Client: My target is an ImmA/IrrE family metallo-endopeptidase from Actinomycetes.

Its sequence is: MHTATITMLPVSIMVSETSVIDWIERQGVRVIDADLPGGLWGAYSLTRGLIAIHTGLSASQRLFALIHESIHVQNQHDGHQSEPVERRIDEEAACLMIDRVDYMWAESQYG

My starting minibinder, of 92 residues, is: NNYHRAKRGRFPRKLGKVLNLFDKILGKIEKLLAGDDDVDFSDLEDIDNEAFKKVVELLKKAKTKKEIKKVKMELIKVNKQELKQLVKELLQ

Folding the sequences together gives this model.
Amino acid sequence: MHTATITMLPVSIMVSETSVIDWIERQGVRVIDADLPGGLWGAYSLTRGLIAIHTGLSASQRLFALIHESIHVQNQHDGHQSEPVERRIDEEAACLMIDRVDYMWAESQYG
Amino acid sequence: NNYHRAKRGRFPRKLGKVLNLFDKILGKIEKLLAGDDDVDFSDLEDIDNEAFKKVVELLKKAKTKKEIKKVKMELIKVNKQELKQLVKELLQ
Repeated sequence: MHTATITMLPVSIMVSETSVIDWIERQGVRVIDADLPGGLWGAYSLTRGLIAIHTGLSASQRLFALIHESIHVQNQHDGHQSEPVERRIDEEAACLMIDRVDYMWAESQYG
Repeated sequence: NNYHRAKRGRFPRKLGKVLNLFDKILGKIEKLLAGDDDVDFSDLEDIDNEAFKKVVELLKKAKTKKEIKKVKMELIKVNKQELKQLVKELLQ
């Protein structure tokens, strides 16, 4: 059964690339940059403890990819997940990007 | 190994365009706020998103840092609106 339930990270961790990478590394997972094939933005290997992020991404695209892969880490996904699971993760990562906007708003008021 | 198909589906392709455009416009704003007087807008001339296009038009007219900060606030608002629309489309 492909479940709609994906364990979510707090938005406070997902505010910046630095925060997301720090969280990933605390889980024992390394983050590297690589030229990924097939239009991939990111990949996660549970057995290798490794996330690879495609080198051609803009800053916000990179943040989205990191959040997407971190959801795989939190749920300890092993190997390829089905399309509905991947779409659910994309939805949750996009929702975190939306929630991040309030932090950007507050930051801009004090700059 | 776990792989993602971020560039080939309808949602990742549309999301990628919104995120890339946001980053480009934000980059121009931050350069202007930092006092750069040599900011190039040529990579923003063919925007096919009307909401972001209006933000760029406002940015080109802004003359003071106060005005530029107001455009930044508008960019952030537009970005949130565009992301919400994409999520709505994803759920269909």

Where does it sit?

Consultant: Its first and third helices lie against a mostly helical site, which includes target Trp41, Ser58 to Phe64, and Arg87 to Ser108. All structures and binding outcomes here come from computation, not measurement.

Client: Which direction does affinity move with binder Pro12 to Met?

Consultant: Sharply upward, by prediction. In the first helix, proline only grazes target Trp41 and Asp90, whereas methionine rests against Trp41 and Phe64. The binder shifts: its Arg8 forms a salt bridge with target Asp90 and its Leu15 reaches Trp41, though its Leu19 leaves Phe64. Removing proline probably helps both the helix and its fit to these rings. This mutant becomes the current lead.

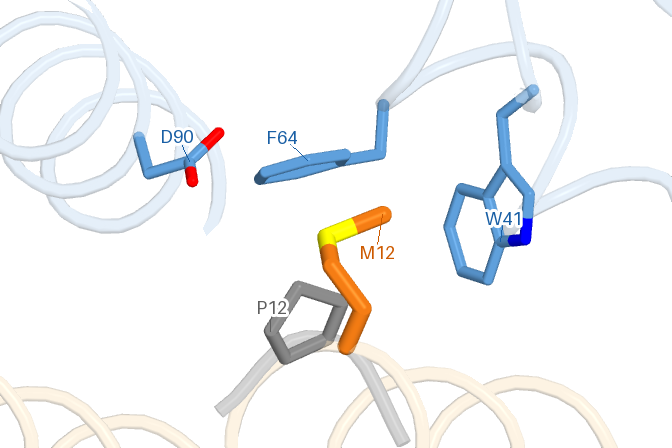
Binder Pro12 to Met beside target Trp41, Phe64 and Asp90, with the old side chain gray, the new one orange and target residues blue. Only one of the repeated predictions is pictured each time, with dashes for its possible hydrogen bonds; the discussion ignores those that don't recur across predictions.

Client: On that lead, does Ile76 to Leu disrupt association?

Consultant: No, predicted association is promoted. In the third helix, leucine settles against target Val101, Met104 and Trp105, which isoleucine only skims. Binder Leu19 also gains target Trp41, and binder Lys72 hydrogen-bonds to Ser108. Branching farther from the backbone may suit this nonpolar patch. The current lead now carries both mutations.

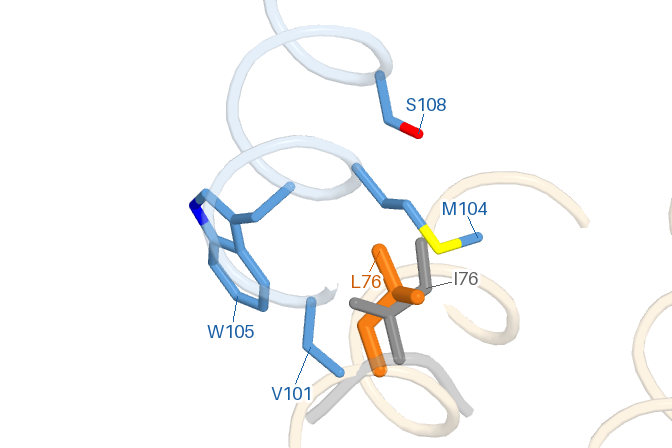
Ile76 to Leu beside target Val101, Met104, Trp105 and Ser108.

Client: Does Leu83 to Met weaken or strengthen the current lead's grip?

Consultant: Neither; the modelled grip is essentially unchanged. Both side chains lie against target Met97 and Ile98 from the third helix, so either nonpolar shape seems adequate. The lead keeps leucine.

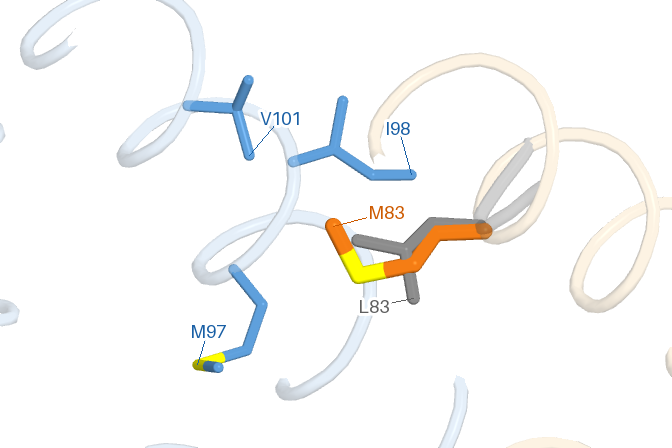
Leu83 to Met beside target Met97, Ile98 and Val101.

Client: Which way does affinity move with binder Leu90 to Tyr?

Consultant: Predicted affinity stays put. Near the third helix's end, leucine touches target Arg87, Asp90 and Glu91. Tyrosine gives up Glu91 and hydrogen-bonds to Asp90, perhaps an even trade. It is not carried forward.

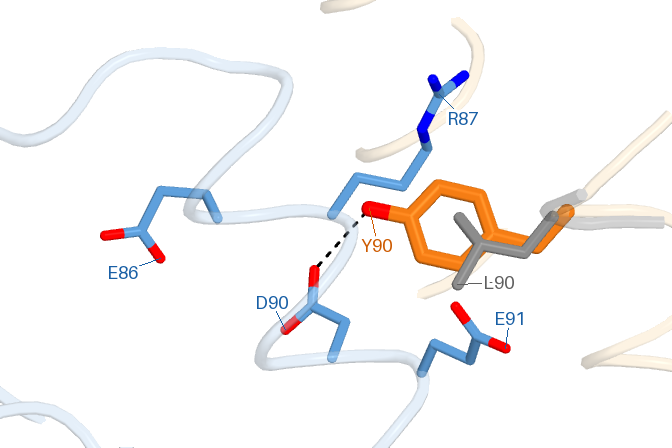
Leu90 to Tyr beside target Glu86, Arg87, Asp90 and Glu91.

Client: Does Leu19 to Met disrupt association?

Consultant: No, computed association is about the same. This first-helix leucine meets target Trp41, Ser60 and Gln61. Methionine keeps those and adds Phe64 and Met97, but the wider reach brings no evident benefit, so leucine stays.

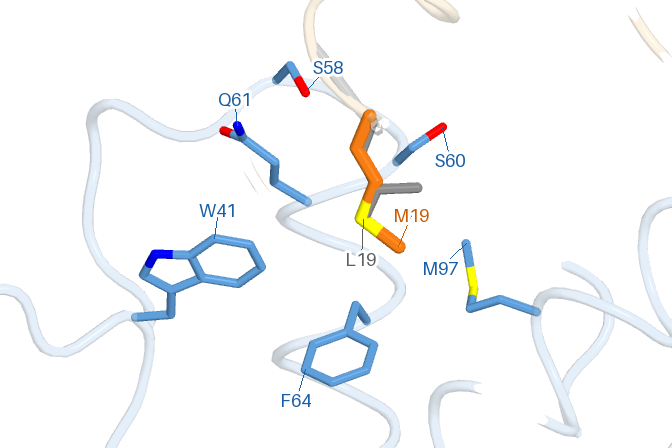
Leu19 to Met beside target Trp41, Ser60, Gln61, Phe64 and Met97.

Client: Is the grip weaker or stronger with Asp23 to Trp?

Consultant: Far weaker, in the prediction. From the first helix, aspartate hydrogen-bonds to target Ser58 and Ser60 and to the backbone of Ala59 and Ser60. Tryptophan merely brushes Ser60, and binder Lys7 ends up near target Arg87, a like charge. Losing the polar network is the likely cost, and the lead keeps aspartate.

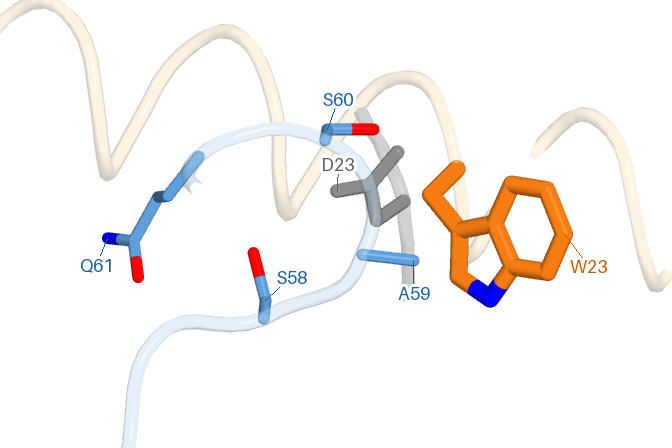
Asp23 to Trp beside target Ser58, Ala59, Ser60 and Gln61.

Client: Where does affinity go with Leu83 to Lys?

Consultant: Steeply downward, as modelled. Lysine still meets target Met97 and Ile98, and even hydrogen-bonds to the Met97 backbone. Elsewhere, binder Leu15 loses target Trp41. Since methionine is tolerated here, the trouble is probably a charge pressed against a greasy surface. The lead is unchanged.

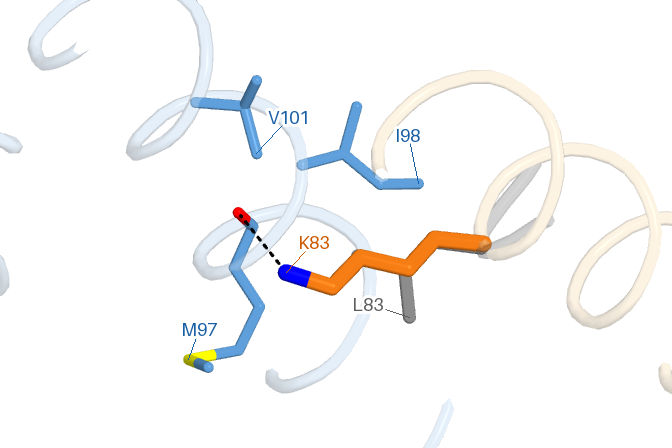
Leu83 to Lys beside target Met97, Ile98 and Val101.

Client: Does Leu15 to His disrupt association?

Consultant: Yes, predicted association is severely disrupted. This first-helix leucine nestles against target Trp41 and Phe64, while histidine finds no lasting contact, and contacts along the third helix rearrange. The more polar ring seems a poor match for this aromatic patch, so leucine remains.

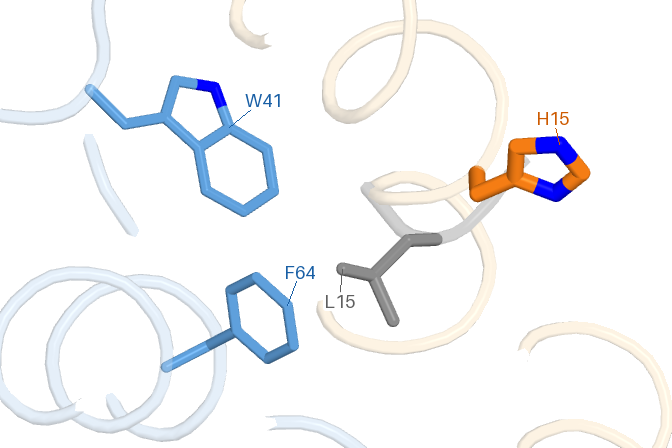
Leu15 to His beside target Trp41 and Phe64.

Client: Does Asp23 to Asn weaken or strengthen the grip?

Consultant: It weakens the predicted grip. Although similar in size, asparagine loses the hydrogen bonds and only skims target Ser58, Ala59 and Ser60. Together with the tryptophan result, this suggests that the carboxylate matters: its charged oxygens suit the hydroxyls and backbone amides at the start of a target helix. Aspartate stays.

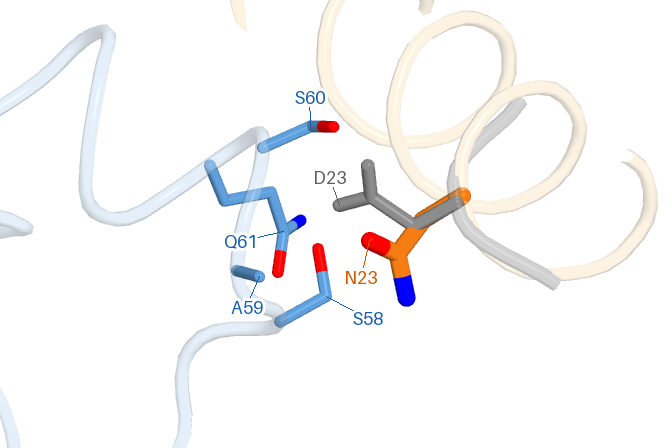
Asp23 to Asn beside target Ser58, Ala59, Ser60 and Gln61.

Client: Which direction does affinity take with Met73 to Leu?

Consultant: It is expected to hold level. Methionine, in the third helix, touches target Trp105, Ser108 and Gln109. Leucine retains only Trp105, which suggests that the other contacts add little. The lead keeps methionine.

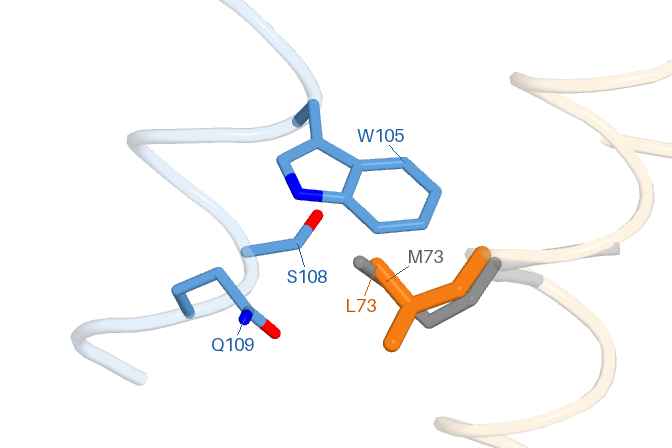
Met73 to Leu beside target Trp105, Ser108 and Gln109.

Client: Is association disrupted by Leu26 to Met?

Consultant: No, modelled association is essentially unaffected. Either residue at this first-helix position only just reaches target Met104, so there seems little to gain or lose. The lead stands.

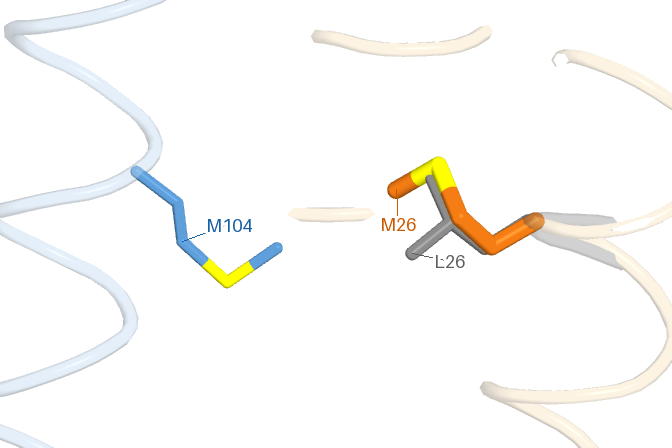
Leu26 to Met beside target Met104.

Client: Does Ser42 to Phe loosen or tighten the grip?

Consultant: Neither, by prediction. The position is in a binder loop, where neither serine nor the much larger phenylalanine makes a sustained contact with the target. Serine stays.

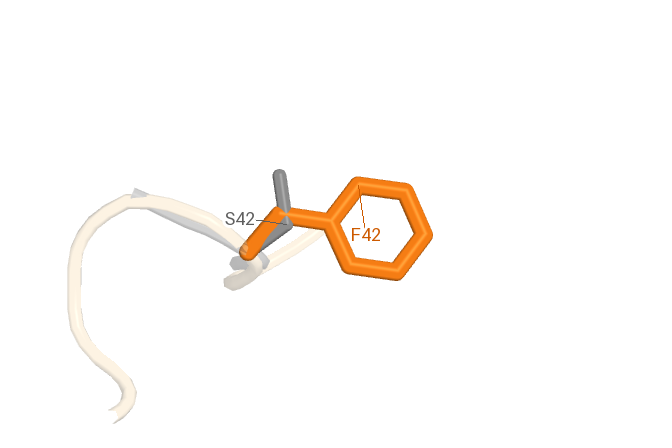
Ser42 to Phe, with no target residue close enough to draw.

Client: How does affinity move with Asn20 to Gln?

Consultant: Computed affinity stays about where it is. Both amides graze target Ser58 and Gln61 from the first helix, and the added length finds no new partner. The lead keeps asparagine.

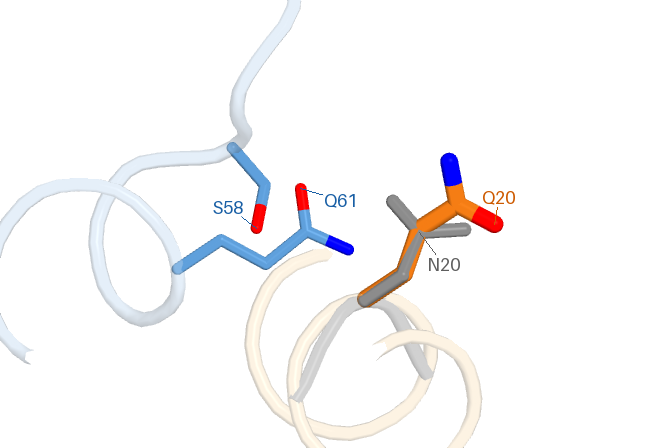
Asn20 to Gln beside target Ser58 and Gln61.

Client: Does Met12 to Val disrupt association?

Consultant: No, predicted association is much the same. Valine keeps target Trp41 but not Phe64, and binder Leu19 slips off Trp41. The earlier gain here may therefore owe more to replacing proline and meeting Trp41 than to methionine's length. Methionine remains in the lead.

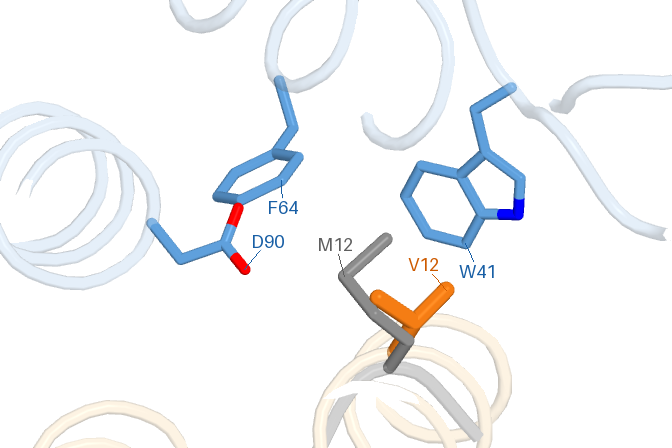
Met12 to Val beside target Trp41, Phe64 and Asp90.

Client: Does Leu19 to Ile weaken or strengthen the grip?

Consultant: It greatly weakens the modelled grip. Isoleucine keeps target Ser60 and Gln61 but loses Trp41, and binder Asp23 no longer rests against target Ala59. That Trp41 contact also disappears in harmless mutants, so it cannot explain the drop alone. As methionine is tolerated, branching next to the backbone may fit poorly here. Leucine stays.

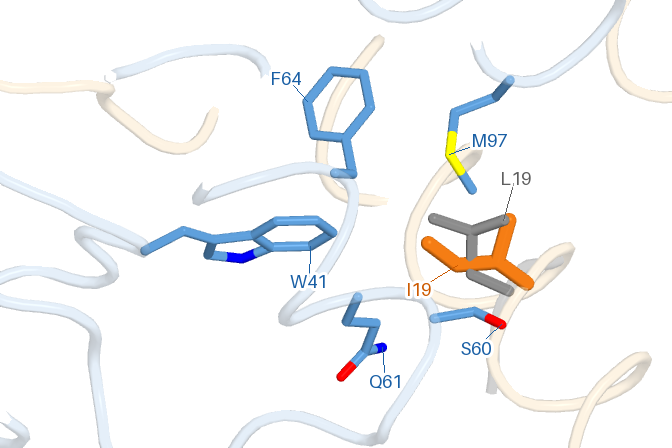
Leu19 to Ile beside target Trp41, Ser60, Gln61, Phe64 and Met97.

Client: Which way does affinity go with Lys72 to Leu?

Consultant: Nowhere much, by prediction. The third-helix lysine's hydrogen bond to target Ser108 gives way to a glancing touch, so that bond appears dispensable. The lead keeps lysine.

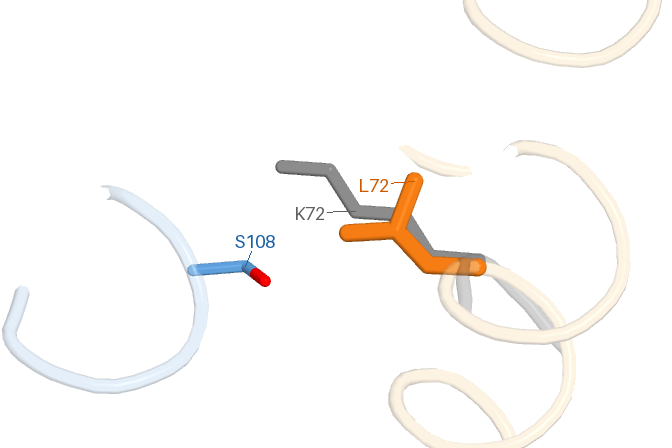
Lys72 to Leu beside target Ser108.

Client: Does binder Leu90 to Glu disrupt association?

Consultant: No, computed association is about unchanged. Glutamate drops leucine's contacts with target Asp90 and Glu91 and only brushes Arg87. With tyrosine also tolerated, this position seems permissive. The mutation is not kept.

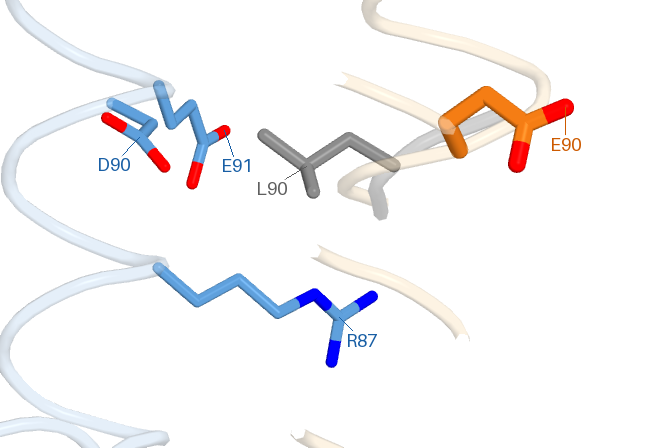
Leu90 to Glu beside target Arg87, Asp90 and Glu91.

Client: Which design comes out best overall?

Consultant: The one combining Pro12 to Met and Ile76 to Leu. It is predicted to bind far better than the start, and its interface is modelled with confidence.

Its sequence is: NNYHRAKRGRFMRKLGKVLNLFDKILGKIEKLLAGDDDVDFSDLEDIDNEAFKKVVELLKKAKTKKEIKKVKMELLKVNKQELKQLVKELLQ

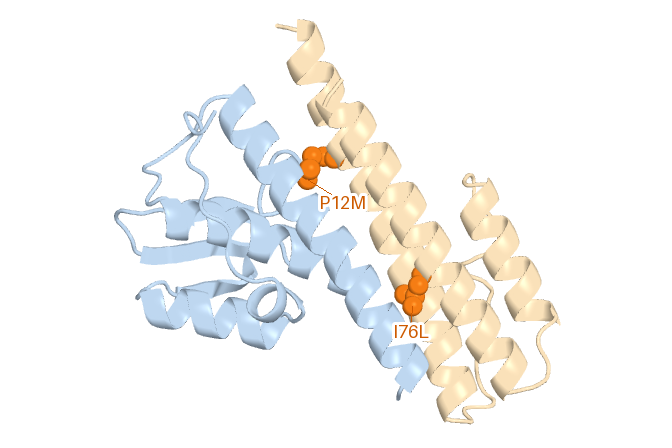
The final complex, with the target pale blue, the binder pale orange, and the changed side chains, Met12 and Leu76, as orange spheres.

Client: What does this target want from a binder?

Consultant: On the first helix, the predictions favor nonpolar side chains around target Trp41 and Phe64: methionine or valine at binder position 12, leucine at 15, and leucine or methionine at 19. They also favor aspartate at 23, hydrogen-bonded to target Ser58 through Ser60. On the third helix, they favor leucine at 76 against target Val101, Met104 and Trp105, and leucine or methionine at 83 against target Met97 and Ile98.

Binder positions 20, 26, 42, 72, 73 and 90 tolerate the mutations tried. The predictions argue against proline at 12, histidine at 15, isoleucine at 19 or 76, tryptophan or asparagine at 23, and lysine at 83.